The starting design is a helical minibinder of 92 residues, set against a DUF1830 domain-containing protein from the Terrabacteria group.

Target sequence: MKLNVFNQLIVFLQKLEGQEISYSLARHRNEAVMVTVAVPGERWEIEFLSDGTVEVEKFISNGEILGESALSELLSEYREPEYLAVR

Starting design: DEFLAEAIEELAIAVEENDDEEEIDEVLSRILFEGVLELVEEASKSGESHITASDIKEVFEEFKEEVKKQFDPEDYEIIMKIMDEILKEMNQ

The binder's second helix lies across the target's strands, with Phe33 among the target's Val5, Phe6, Val33 and Phe48, and Glu41 forming a salt bridge to the target's Arg27. Its third and fourth helices meet the target helix carrying Phe6, Asn7, Ile10 and Gln14. Every structure and outcome here reflects a computer model's reading of the interface, and none comes from an experiment.

Each variant adds mutations to the reference, the best design so far, which is initially the starting design.

## Variant 1: F33R and E89D

Together, F33R and E89D are predicted to be damaging. The binder's Phe33 fills a largely hydrophobic patch in the reference, while Glu89 rests against the target's Val11. The variant cannot be placed reliably, so its contacts are unknown. Putting charged arginine in that patch is a plausible cause, but the mutations are not separated.

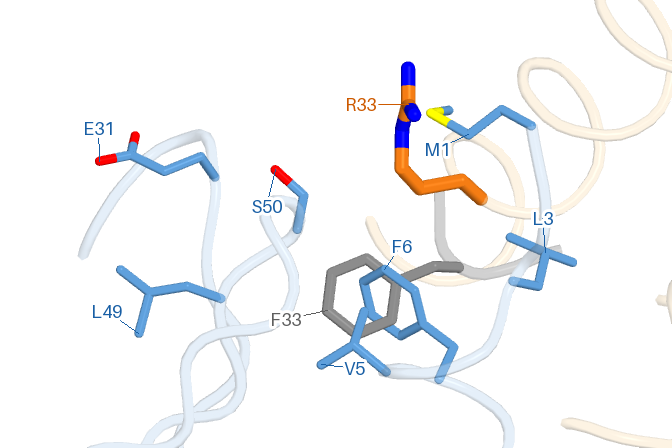
F33R near the target's Val5, Phe6 and Leu49, with the old side chain gray, the new one orange and target residues blue. The close-ups each come from a single predicted structure, whose polar contacts are dashed; the text follows the consensus of the predictions, so the two can differ.

## Variant 2: L37I and I86M

With L37I and I86M, predicted affinity rises. Of Leu37's target partners, Arg27, Glu31, Ala32 and Val33, isoleucine keeps only Glu31. Flexible Met86 retains the contact with the target's Phe6 and the backbone hydrogen bond to Asn7, and also nestles against Asn7.

The binder's Ser29 switches its hydrogen bond from the target's Asn4 to the Val5 backbone, while Asp25 and Glu89 gain bonds to Asn4 and Asn7, respectively. Neither mutation can be credited alone, and both enter the reference.

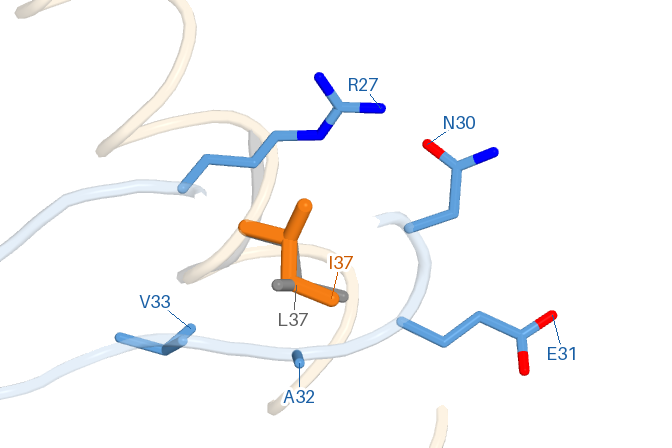
L37I beside the target's Arg27, Glu31, Ala32 and Val33.

## Variant 3: M90H

M90H scores below the reference. Met90, in the binder's fourth helix, covers the target's Phe6 and Ile10 and hydrogen-bonds through its backbone to Gln14. Histidine trades these for a bond to Asn7, which loses contacts with the binder's Met86 and Glu89. A polar ring seems a poor substitute on this nonpolar surface.

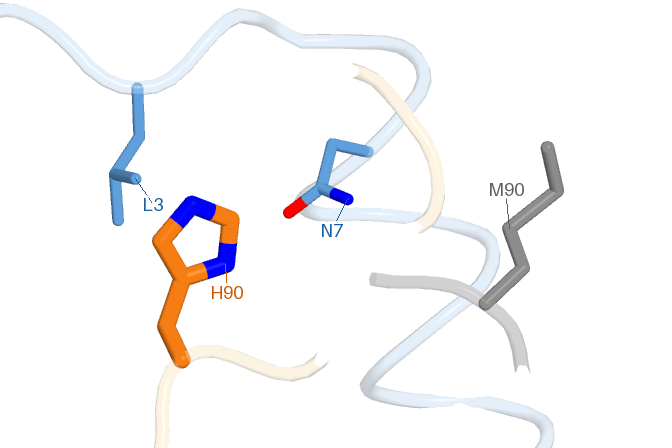
M90H near the target's Leu3 and Asn7, with the old binder overlaid on the new pose.

## Variant 4: S29A and V40A

The pair S29A and V40A is predicted to bind far more weakly. Ala29 still touches the target's Asn4 but lacks the hydroxyl that bonded to the Val5 backbone. Ala40 still meets the target's Leu25 and Ala26, with less hydrophobic bulk. Either loss could contribute.

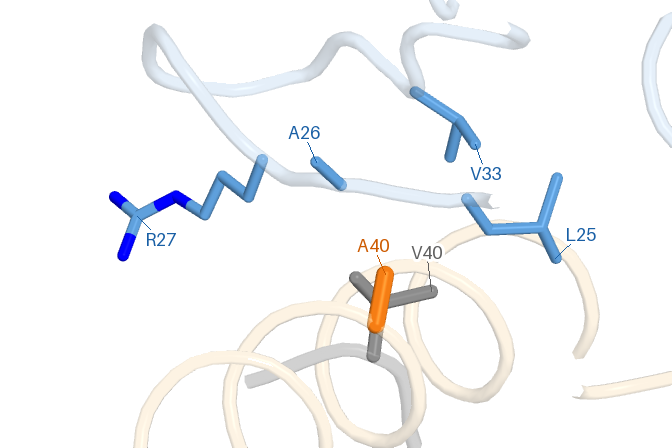
V40A facing the target's Leu25, Ala26, Arg27 and Val33.

## Variant 5: S29F

Predicted affinity falls sharply with S29F. The ring reaches the target's Lys2, Phe6 and Ser50, replacing serine's contacts with Asn4 and Val5. The binder's Asp25 loses its bond to Asn4, and Phe33 shifts from the target's Val33 and Phe48 toward Phe6 and Glu31. Bulk here probably pushes the second helix out of its seat.

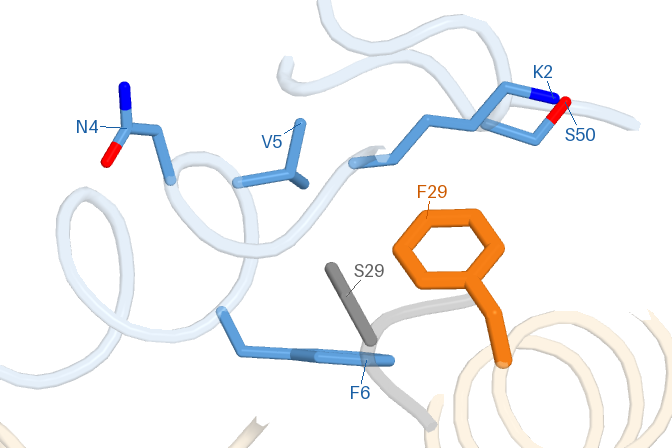
S29F among the target's Lys2, Asn4, Val5, Phe6 and Ser50.

## Variant 6: K57R

K57R is predicted to be tolerated, and the reference stays. Lys57, in the binder's third helix, leans on the target's Ile10, whereas arginine only grazes Ile10 and Gln14. The binder's Glu89 also loses its bond to Asn7. Apparently neither original contact is critical.

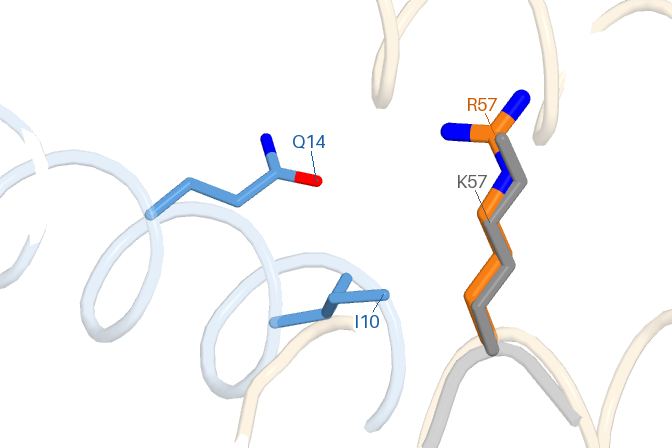
K57R alongside the target's Ile10 and Gln14.

## Variant 7: M90E

M90E is expected to hurt. Glutamate gives up methionine's hold on the target's Phe6, Ile10 and Gln14 and just brushes Asn7 and Val11. The binder's Leu87 reaches Phe6, but several contacts with the target's Asn4 and Asn7 disappear. As with histidine, the result suggests that position 90 needs a hydrophobic side chain.

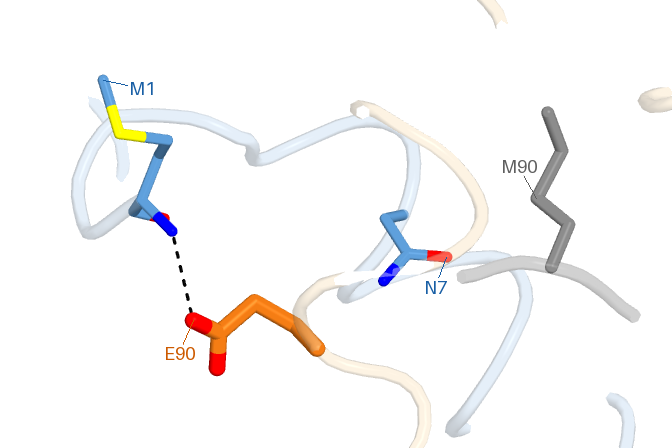
M90E near the target's Met1 and Asn7, with the old binder superimposed on the new pose.

## Variant 8: A53V

The A53V variant is predicted to bind more weakly. Ala53, in the binder's third helix, touches the target's Gln14 and makes backbone hydrogen bonds to Glu17 and Tyr23. Valine adds contact with Leu13 and Glu17 but loses the Tyr23 bond, and the binder's Met86 leaves Phe6. A branched side chain may hold the backbone too far away.

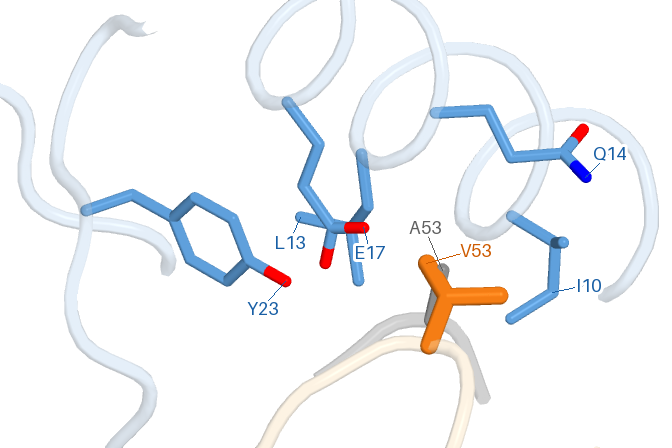
A53V beside the target's Leu13, Gln14, Glu17 and Tyr23.

## Variant 9: T52P and K57N

Combining T52P and K57N scores far below the reference. Proline, like threonine in this binder loop, only skims the target's Glu17 and Tyr23, while the shorter Asn57 loses Ile10. The binder's Ser49 and His50 gain hydrogen bonds to the target backbone, but Met86 and Met90 both leave Phe6. Proline's rigidity might reposition the helices, though its effect is not isolated.

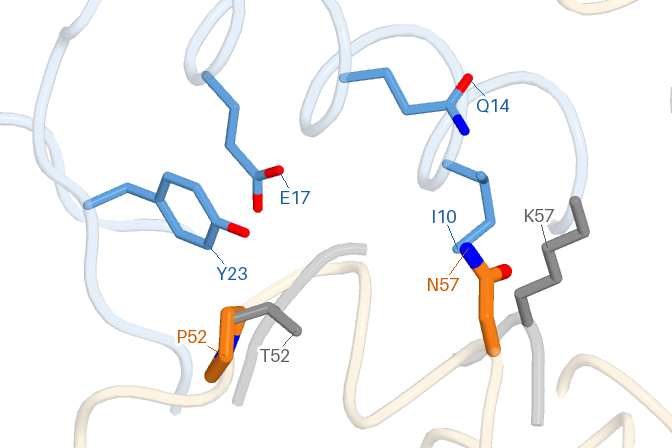
T52P and K57N with the target's Ile10, Gln14, Glu17 and Tyr23.

## Variant 10: L32T and A53Y

L32T with A53Y is predicted to be damaging. Thr32 keeps leucine's contact with the target's Phe6 but is smaller and more polar. Tyr53 reaches the target's Ile10 and loses the backbone bond to Glu17, while the binder's Met90 slips off Phe6. This fits crowding at position 53, although threonine may share the cost.

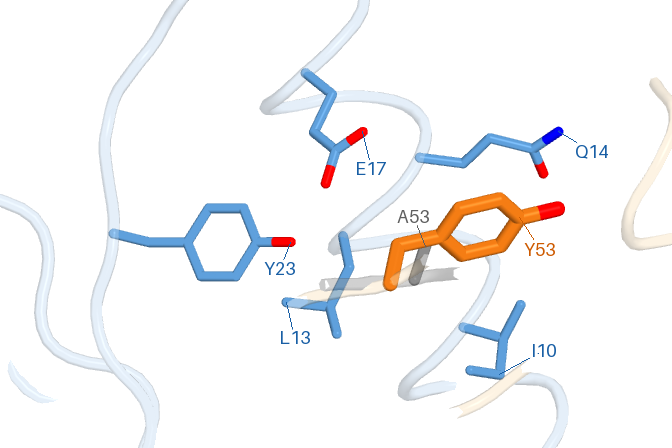
A53Y next to the target's Ile10, Gln14, Glu17 and Tyr23.

## Variant 11: D25T and H50R

D25T and H50R leave predicted affinity about unchanged, and neither is kept. Thr25 drops aspartate's hydrogen bond to the target's Asn4 and hardly reaches Leu3. Arg50 bonds to the backbone of the target's Tyr23, which histidine only grazes. The binder's Ser29 gains hydrogen bonds while Met86 leaves the target's Phe6, so gains and losses may cancel.

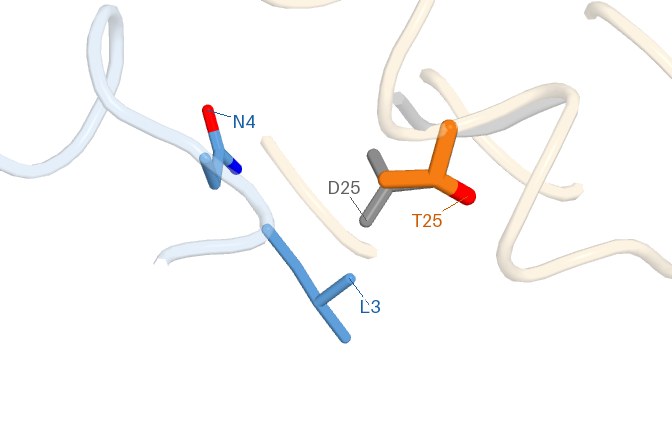
D25T near the target's Leu3 and Asn4.

## Variant 12: E89L

E89L is predicted to be advantageous. Glu89, in the binder's fourth helix, touches the target's Leu3 and hydrogen-bonds to Asn7. Leucine lies against both without that bond. A nonpolar side chain probably suits Leu3 better and avoids the cost of partly burying a charge. This variant becomes the reference.

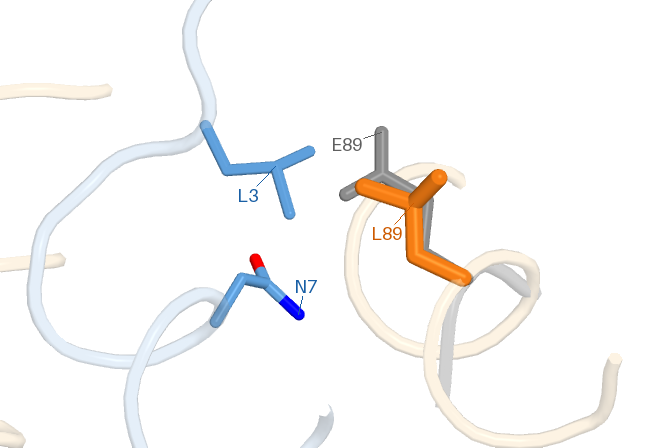
E89L against the target's Leu3 and Asn7.

## Variant 13: V40A

On its own, V40A scores below the reference. Valine spans the target's Leu25 and Ala26, while alanine reaches only Leu25. The binder's Ile37 gains neighbors, but Ser29 loses its bond to the target's Val5 backbone. Valine's bulk likely fills useful space, which may explain part of variant 4's larger drop.

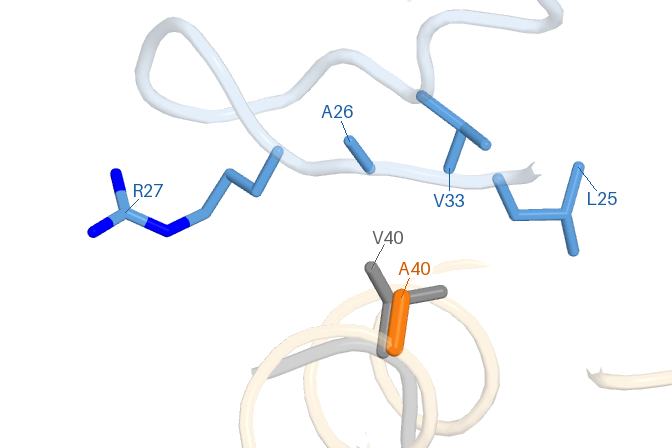
V40A opposite the target's Leu25, Ala26, Arg27 and Val33.

## Variant 14: F60I and L89V

F60I plus L89V is expected to hurt substantially. Ile60, in the binder's third helix, still touches the target's Phe6, but without an aromatic ring. The shorter Val89 leaves the target's Leu3 and Asn7 for glancing contact with Val11 and Gln14, and the binder's Met86 loses its backbone bond to Asn7. Either reduction in size could loosen the fit.

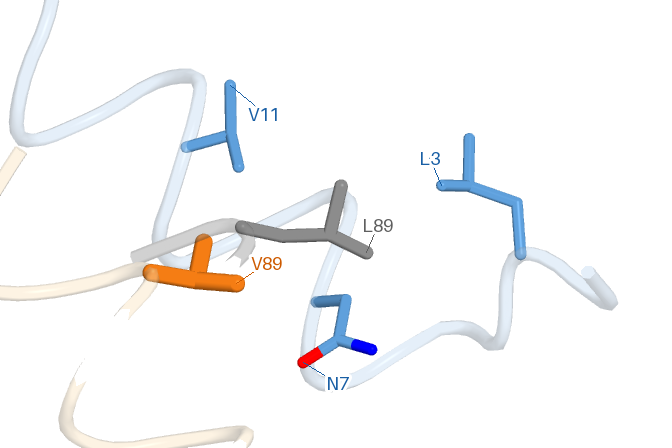
L89V with the target's Leu3, Asn7 and Val11.

## Variant 15: E26Q and S29G

With E26Q and S29G, the design is predicted to bind more tightly. Glu26 has no stable target partner, whereas glutamine hydrogen-bonds to the backbone of the target's Lys2 and rests against Asn4. Gly29 surrenders serine's bond to the Val5 backbone and makes only light contact, while the binder's Asp25 gains packing and a backbone bond with Asn4.

Removing the side chain may let the chains approach more closely, but glutamine could equally explain the gain. Both mutations join the reference.

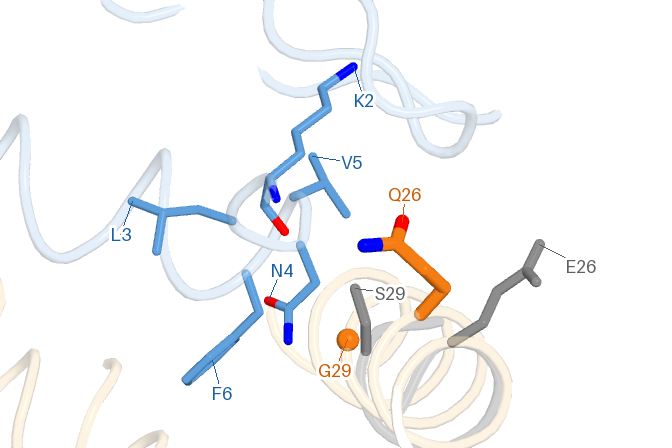
S29G and E26Q along the target's Lys2, Leu3, Asn4, Val5 and Phe6.

## Variant 16: V40I

V40I scores about level with the reference and is not adopted. Isoleucine keeps the target's Leu25 and Ala26 and exchanges Arg27 for Val33, while the binder's Gln26 loses its bond to Lys2. The site seems to accept a slightly larger hydrophobic residue without benefiting.

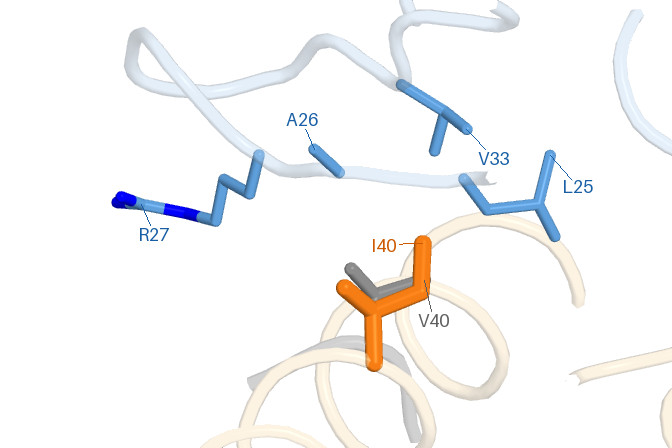
V40I beside the target's Leu25, Ala26, Arg27 and Val33.

## What the predictions favor

The best design is variant 15, carrying E26Q, S29G, L37I, I86M and E89L. It scores far above the start, and its interface is predicted with confidence.

Final design: DEFLAEAIEELAIAVEENDDEEEIDQVLGRILFEGVIELVEEASKSGESHITASDIKEVFEEFKEEVKKQFDPEDYEIIMKIMDEMLKLMNQ

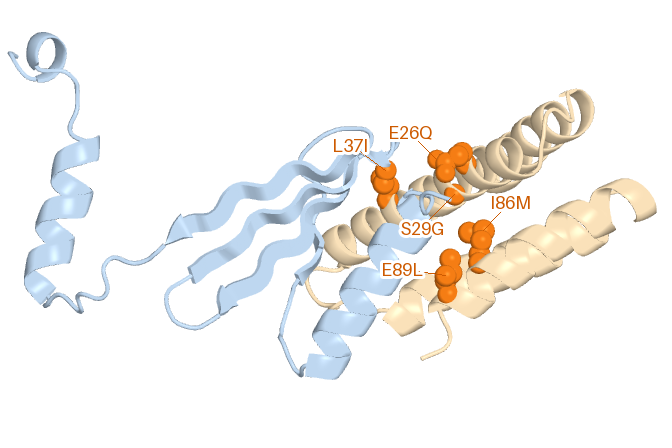
The final complex, with the target pale blue, the binder pale orange and side chains that differ from the start as orange spheres.

The predictions favor a hydrophobic cluster around the target's Phe6, supplied by the binder's Leu32, Val36, Ile56, Phe60, Met86 and Met90. The binder's Phe33 fills the neighboring patch, Leu89 covers the target's Leu3, and valine or isoleucine at position 40 covers the target's Leu25 and Ala26.

Polar contacts frame this core. The binder's Asp25 and Gln26 engage the target's Asn4 and Lys2, Glu41 pairs with Arg27, and the Ala53 backbone bonds to Glu17 and Tyr23. Positions 29 and 53 appear to need little bulk, with glycine at 29 favored alongside Gln26, and alanine at 53.

The predictions argue against large side chains at those two positions, polar residues at 90 and alanine at 40. Evidence against charge at 33, proline at 52 or smaller residues at 60 and 89 is less certain, since each comes from paired mutations.